Interviewer: The target is a BlaI/MecI/CopY family transcriptional regulator from Gammaproteobacteria.

Its sequence is: MQLTNPELEILKLLWKEQPLTAKEIHTQLSGTVNWSYSSTRKTLERMGEKKLVSISLQENKNIYATKVSKVATLAKFAQDFAKRVLEIDGPIPAAMFTGSQILEKEEVEELEQLLNNAKRKKQSQ

The starting minibinder is: SALEADEREARRARRGLLRAARRVVQAMKDMLDGPSVEEGARALAEAERDVRRELRRIQGARARMRRQ

The two are predicted to dock like this:
């Protein structure tokens, strides 16, 4: 499943503060993107269909929270990179993530496991 | 020898690959935590091109070594 730039901007916002209504999301994005409120709502609807966000109803308003973590999103980026670029010569050494200021040591270890599992499944298929 | 030169080239290309892969990781982090997804995506594309370049260097050196 491919993330679009608008979808990632919304995820980045929600990772910092969730849950939010569509109006709250749109208001906070207005300094970053130039979207209509209608475009923000359509993007959120698409994200719900793609299972990127959960949608709950509170006081007749939809509220949105992420269904994907930042670590899982990074793992998907790395898996896609490994498929497209490293197919011939093997996986990215996960040790490259050890200098990250974004990831804790435990999260780097989780990423290493995800990358190794992706390569095994591809080779066995 | 030609074999030794190819081995040195392969080792250099592997080090270049690791440097480029670190740039791939940094670009991914910048997309997830930086101010601009578009700028991060551009940096990612550049780093991926560099990774492909280093991979081609490794493949070339290995092919020459097999012929020897």
């Amino acid at each position: 499943m491919q993330l679009t730039n608008p979808e990632l901007e919304i995820l980045k916002l929600l990772w910092k503060e969730q849950p939010l209504t569509a109006k709250e999301i749109h208001t906070q994005l207005s300094g970053t993107v130039n979207w209509s409120y209608s475009s923000t709502r359509k993007t959120l609807e698409r994200m719900g269909e793609k299972k990127l966000v959960s949608i709950s109803l509170q006081e007749n308003k939809n509220i949105y929270a992420t269904k994907v973590s930042k670590v899982a999103t990074l793992a998907k980026f790395a898996q896609d990179f490994a498929k497209r670029v490293l197919e011939i010569d093997g996986p990215i050494p996960a040790a490259m993530f050890t200098g990250s200021q974004i990831l804790e040591k435990e999260e780097v270890e989780e990423l290493e496991q995800l990358l190794n599992n992706a390569k095994r499944k591809k080779q066995s298929q | 020898s030609a074999l030794e030169a190819d081995e040195r080239e392969a080792r250099r290309a592997r080090r270049g690959l690791l440097r480029a892969a670190r740039r791939v990781v940094q670009a991914m982090k910048d997309m997830l935590d930086g101010p601009s997804v578009e700028e991060g995506a551009r940096a990612l594309a550049e780093a991926e091109r560099d990774v492909r370049r280093e991979l081609r260097r490794i493949q070339g050196a290995r092919a020459r070594m097999r012929r020897q």

All structures and binding outcomes here come from computation, and none is measured. What does D30→N do in the binder?

Designer: It is predicted to leave binding about the same. Aspartate and asparagine at this helix 1 position both only graze target K12, so the negative charge seems to matter little. The starting design remains the parent, the best design so far and the basis for the next mutant.

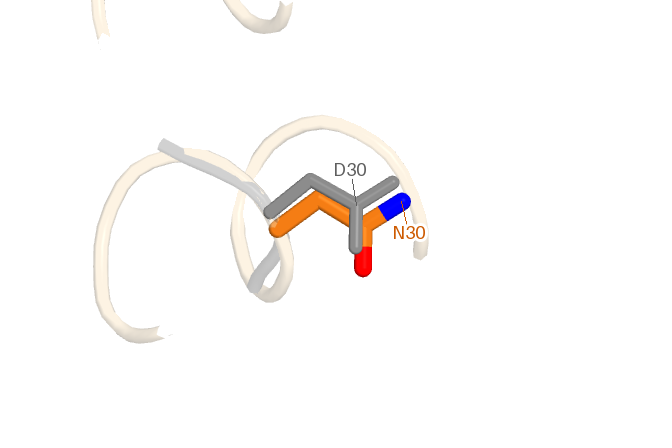
D30→N is shown with the old side chain gray and the new one orange; target residues, blue in close-ups, are too distant to appear here. Here and below, any dashes link polar atoms that lie close in one sampled model; some don't hold up in repeat predictions, and the text doesn't count them.

Interviewer: What about M31→T with E48→M?

Designer: The pair is expected to hurt. In the parent, M31 rests against target L8 and F77 and makes a backbone hydrogen bond to target K12. Binder E48, on helix 2, lies against target F81 and forms a salt bridge with R84. The mutant cannot be placed reliably, so a smaller nonpolar side chain at 31 and the lost charge at 48 are only possible causes.

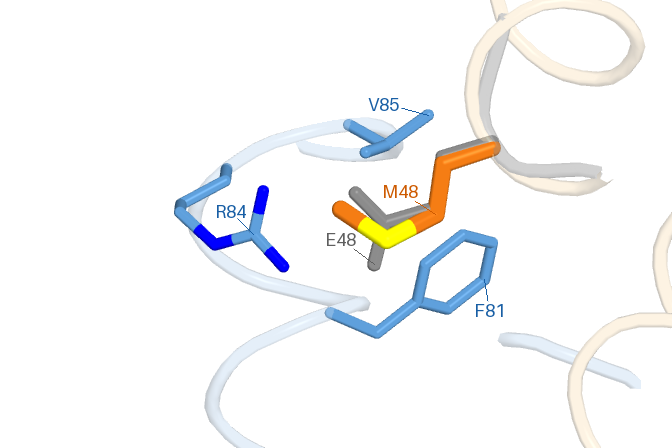
E48→M is overlaid on the parent's pose beside target F81, R84 and V85.

Interviewer: And A10→Y with A21→L?

Designer: This mutant is favored by the calculation and becomes the parent. Both positions are on helix 1, where neither residue at 10 keeps a contact with the target. Binder A21 only brushes target M96, whereas leucine reaches target F81. Covering that aromatic ring is a plausible gain, though the two mutations are not tested separately.

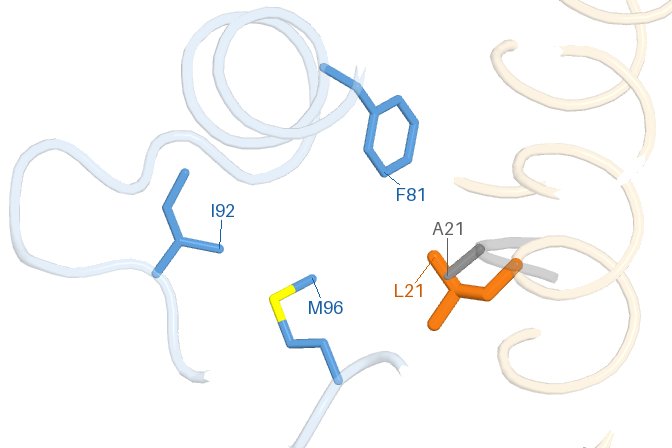
A21→L is shown with target F81, I92 and M96.

Interviewer: How do K29→M and M31→W fare?

Designer: Together they are predicted to weaken binding. Binder position 29 trades a faint touch on target I102 for contact with F97, while tryptophan at 31 keeps methionine's contacts with target L8, F77 and K12. The binder also shifts on the target, perhaps to accommodate the larger ring, but the contacts alone do not explain the loss.

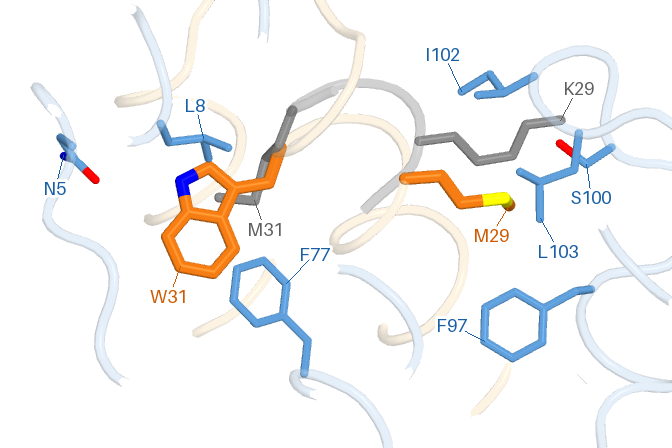
M31→W and K29→M appear with target residues including L8, F77, F97 and I102.

Interviewer: What happens with L44→K?

Designer: It is expected to help, and it is carried forward. The leucine, on helix 2, has no lasting target contact, and the lysine sits near target R84. Two positive charges would ordinarily repel, so this contact does not account for the gain.

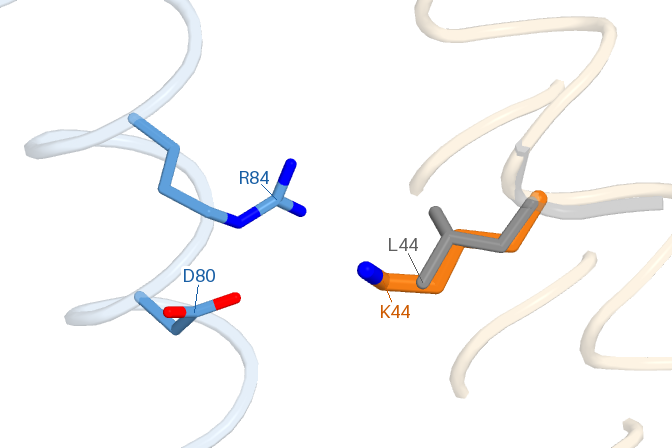
L44→K is shown near target D80 and R84, with the old binder overlaid on the new pose.

Interviewer: What about R14→N with V24→G?

Designer: They are strongly disfavored by the calculation. On helix 1, position 14 loses its salt bridge to target E107 and position 24 loses its contact with target F81, although binder L21 gains target M96. Glycine also tends to destabilize helices. Either mutation, or both, could be responsible.

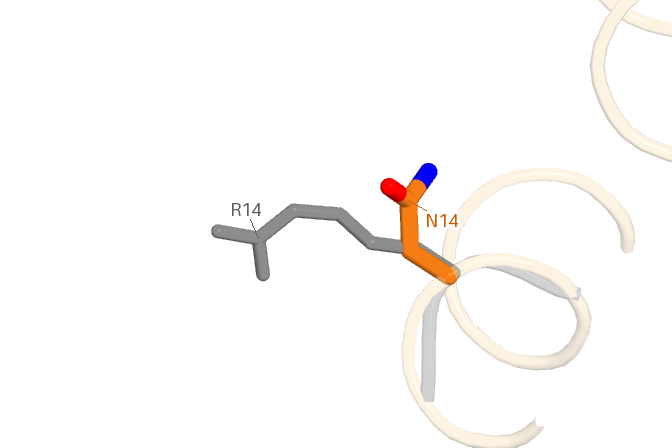
R14→N is shown with the old binder overlaid on the new pose and no target residue near enough to draw.

Interviewer: And V37→I?

Designer: That is expected to hurt. At this helix 2 position, both residues nestle among target N5, L8, E9 and K12, but only valine makes a backbone hydrogen bond to E9. I infer a snug site, where an extra methyl group can nudge the backbone out of position.

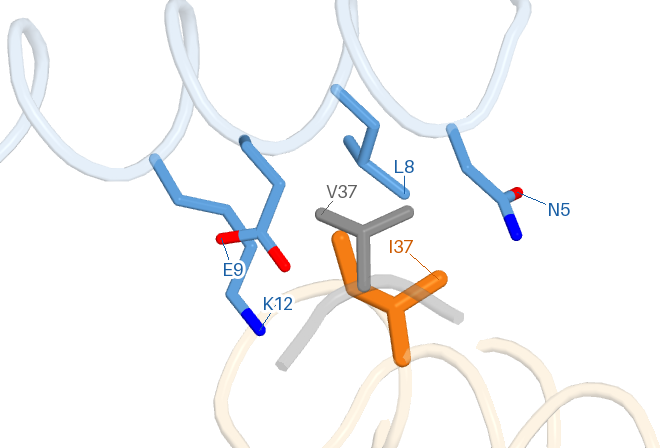
V37→I is shown among target N5, L8, E9 and K12.

Interviewer: What does V51→A do?

Designer: It is predicted to weaken binding. Valine on helix 2 sits against target V85, which alanine scarcely reaches. Elsewhere, binder L55 gains target L86, while binder M28 loses target A78. The shorter side chain probably leaves a nonpolar patch less well covered.

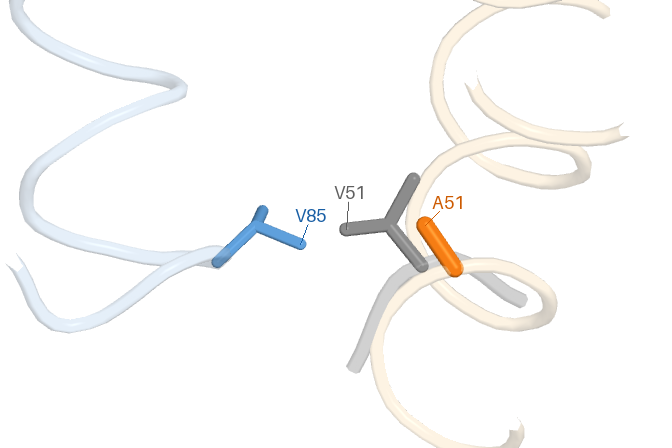
V51→A appears beside target V85, with the old binder overlaid on the new pose.

Interviewer: How about L17→I with I58→F?

Designer: The combination is disfavored by the calculation. Binder L17, on helix 1, contacts target L103, and binder I58, on helix 2, skims target I102. Neither replacement holds a contact, and this mutant cannot tell us which change matters.

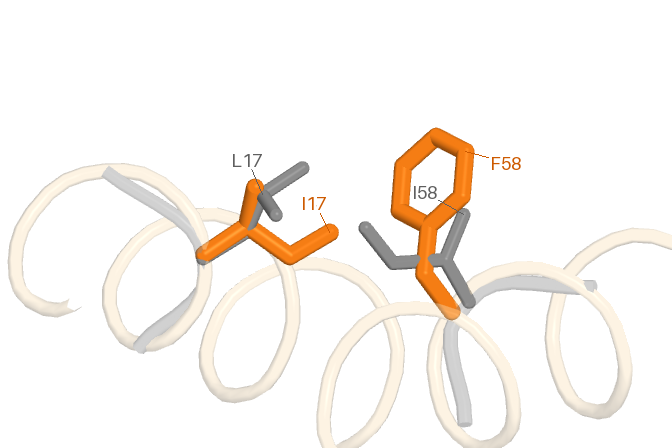
L17→I and I58→F are shown with the old binder overlaid on the new pose and no target residue in range.

Interviewer: And L17→M by itself?

Designer: It is expected to make little difference, so the parent stays. Methionine also gives up target L103, which suggests that this contact is dispensable. The previous loss may instead reflect phenylalanine at 58, or isoleucine's branching close to the helix backbone.

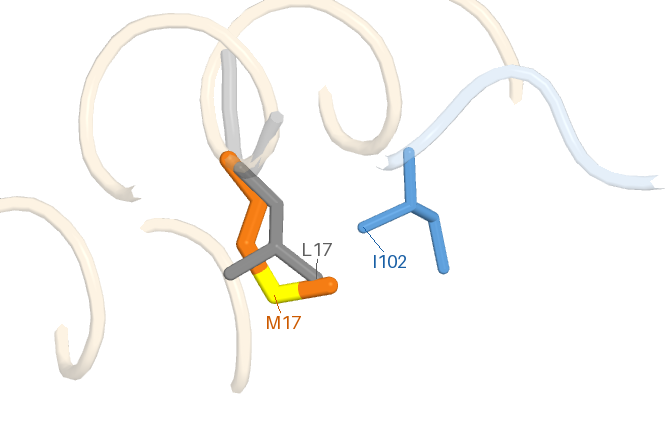
L17→M appears near target I102, with the old binder overlaid on the new pose.

Interviewer: What comes of L18→M with A41→L?

Designer: They are expected to hurt. Binder position 18, on helix 1, switches from target E110 to L103, while position 41, on helix 2, just brushes target N5 with either side chain. These contacts offer no clear reason for the result.

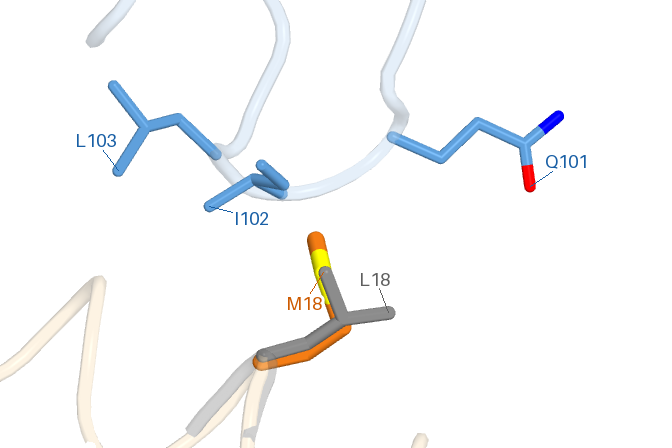
L18→M is shown with target Q101, I102 and L103, with the old binder overlaid on the new pose.

Interviewer: What if A41→L comes with L32→E?

Designer: That is predicted to weaken binding greatly. In the parent, L32 on helix 1 is surrounded by target L8, W15, K70, T73, L74 and F77, while binder A41 hardly meets the target. The mutant has no dependable bound arrangement. Burying a charge in that largely nonpolar pocket is the likely problem, though neither mutation is tested alone.

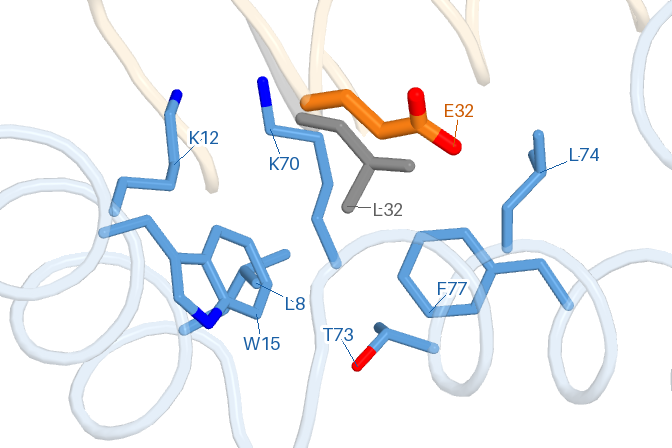
L32→E is overlaid on the parent's pose among target residues including L8, W15, L74 and F77.

Interviewer: What about K29→L?

Designer: It is predicted to strengthen binding, and this mutant becomes the parent. The lysine it replaces has no consistent partner, whereas leucine meets target L74, F97 and L103. It probably extends the hydrophobic face of helix 1. Methionine here also reaches target F97, but its effect cannot be separated from that of M31→W.

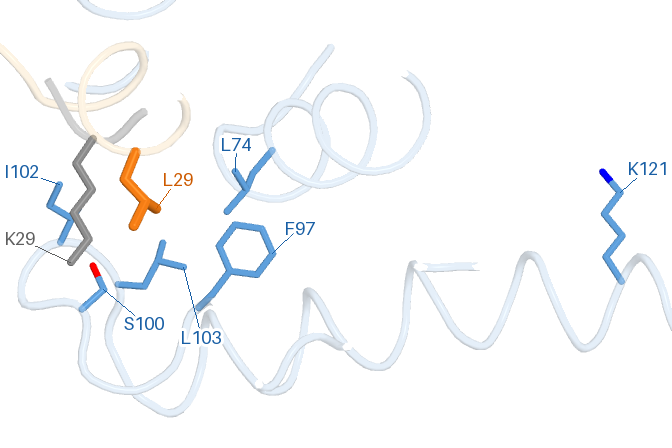
K29→L is shown with target residues including L74, F97, I102 and L103.

Interviewer: How does V37→Y fare?

Designer: It is expected to hurt badly. The parent's valine fits against target N5, L8, E9 and K12, with its backbone hydrogen bond to E9, while the tyrosine mutant's placement is uncertain. Taken with the isoleucine result, this suggests little room for anything larger than valine.

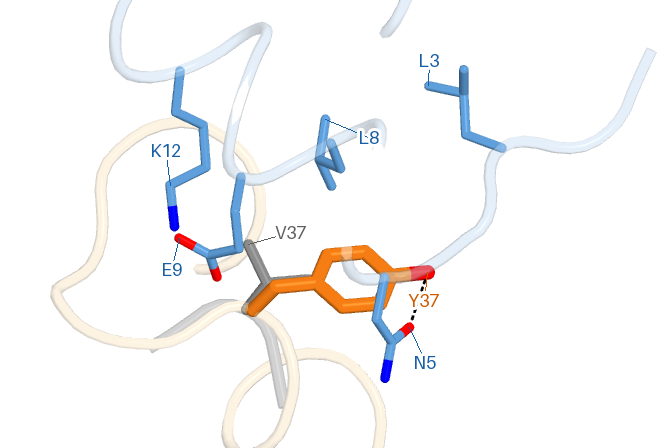
V37→Y appears with target L3, N5, L8, E9 and K12.

Interviewer: And M28→I with L29→W?

Designer: The pair is heavily disfavored by the calculation. Binder M28, on helix 1, spans target L74, F77, A78 and F81, but isoleucine keeps only L74 and F77. Tryptophan at 29 retains target L74 and L103, loses F97, and picks up K70 and I102. Binder L21, Q26 and L32 gain target M96, I102 and L8, respectively. These additions may not make up for the lost aromatic partners, though the blame cannot be assigned to one mutation.

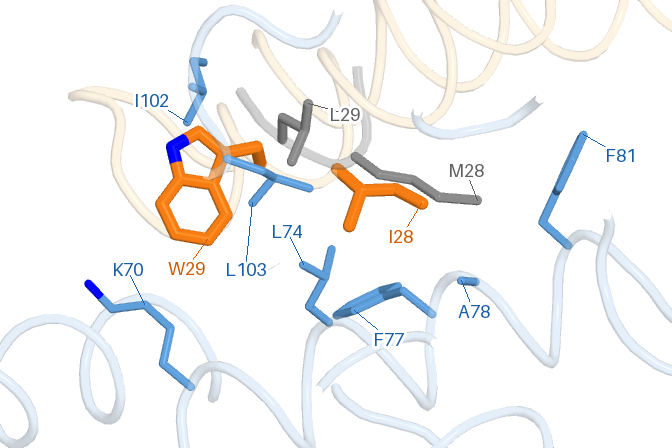
L29→W and M28→I are shown with target K70, L74, F77, A78, F81, I102 and L103.

Interviewer: What do M31→F and L55→Y do?

Designer: They are predicted to weaken binding sharply. The parent's M31 lies against target L8 and F77, and its L55, on helix 2, lightly touches target V85 and L86. Aromatic rings might crowd either site, but the mutant's position is too uncertain to show this.

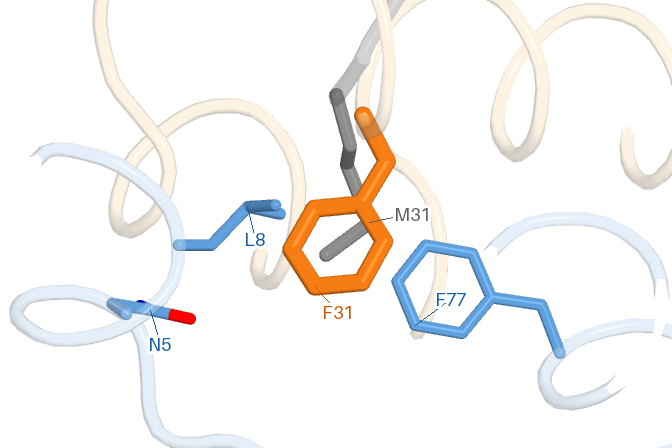
M31→F is overlaid on the parent's pose near target N5, L8 and F77.

Interviewer: What about G40→A with E54→A?

Designer: They are expected to help, and both are kept. Neither helix 2 position holds a target contact before or after, and binder M31 loses its backbone hydrogen bond to target K12, so the contacts do not explain the gain. Alanine favors helices, especially compared with glycine, so a steadier helix is one possibility.

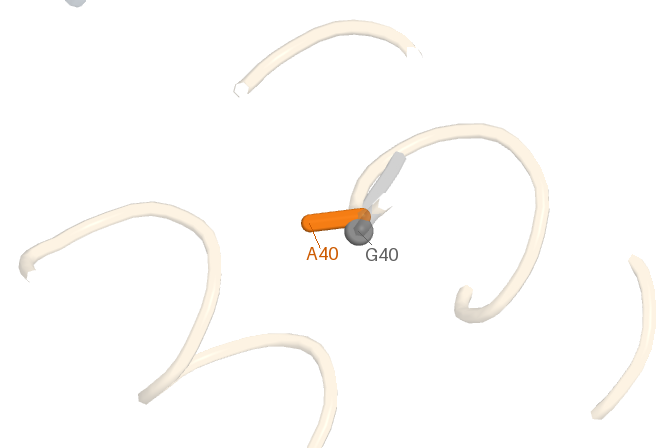
G40→A is shown with no target residue close enough to draw.

Interviewer: And M28→F with L32→M?

Designer: That mutant is strongly disfavored by the calculation. Phenylalanine at 28 keeps target L74, F77, A78 and F81 but loses F97, which methionine reaches in this parent. Methionine at 32 keeps target W15, K70, T73 and F77 but loses L74. Both replacements are hydrophobic, so shape appears to matter at one or both sites.

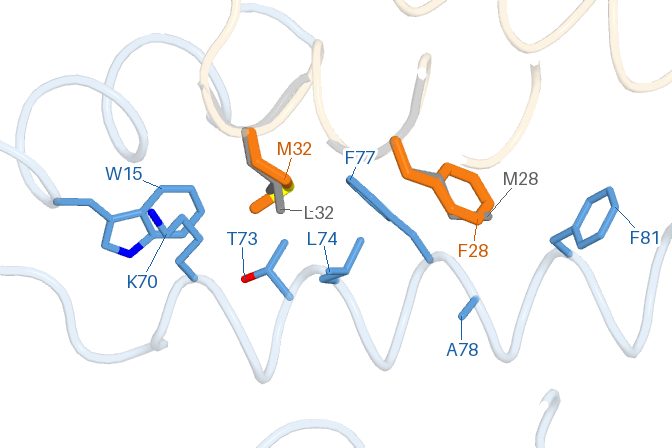
L32→M and M28→F appear with target W15, K70, T73, L74, F77, A78 and F81.

Interviewer: Which design comes out best overall?

Designer: The one carrying A10→Y, A21→L, K29→L, G40→A, L44→K and E54→A. Together, these are predicted to strengthen binding greatly over the start.

Its sequence is: SALEADEREYRRARRGLLRALRRVVQAMLDMLDGPSVEEAARAKAEAERDVRRALRRIQGARARMRRQ

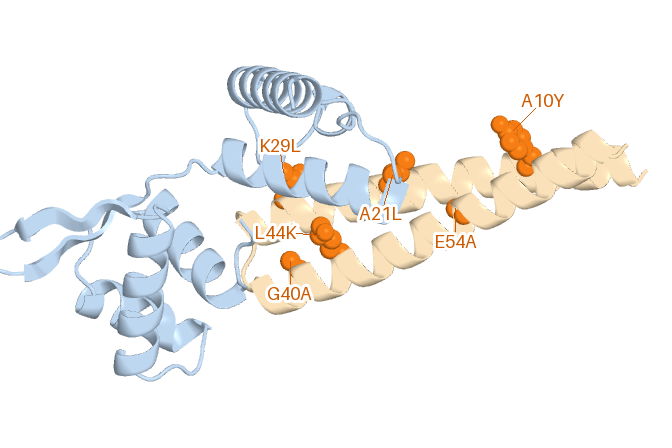
The whole final complex is shown with the target pale blue, the binder pale orange and the side chains that differ from the start as orange spheres.

Interviewer: What does this target want from a binder?

Designer: The predictions favor a hydrophobic face on helix 1 built from nonaromatic side chains. Binder M28 reaches across target L74, F77, A78, F81 and F97, while binder L32 fills the pocket beside target W15 and binder M31 covers target L8 and F77. Binder L21, V24 and V25 extend that face over target F81, M96 and F97. Leucine at 29, beside target L74, is favored over lysine in its own right.

On helix 2, they favor valine at 37, against target N5, L8, E9 and K12, and valine at 51, against target F81 and V85. Polar contacts border this core in the model: binder E48 pairs with target R84, and in the loop, binder D33 pairs with target K16 and binder G34 makes a backbone hydrogen bond to target K12. None of those is tested alone. Lysine at 44 and the alanine pair at 40 and 54 are favored for reasons the contacts do not reveal.

The predictions argue against enlarging V37 or shrinking V51. With less certainty, because the mutations come in pairs, they also argue against a charge at 32, glycine at 24, and aromatic rings at 28, 29 or 31.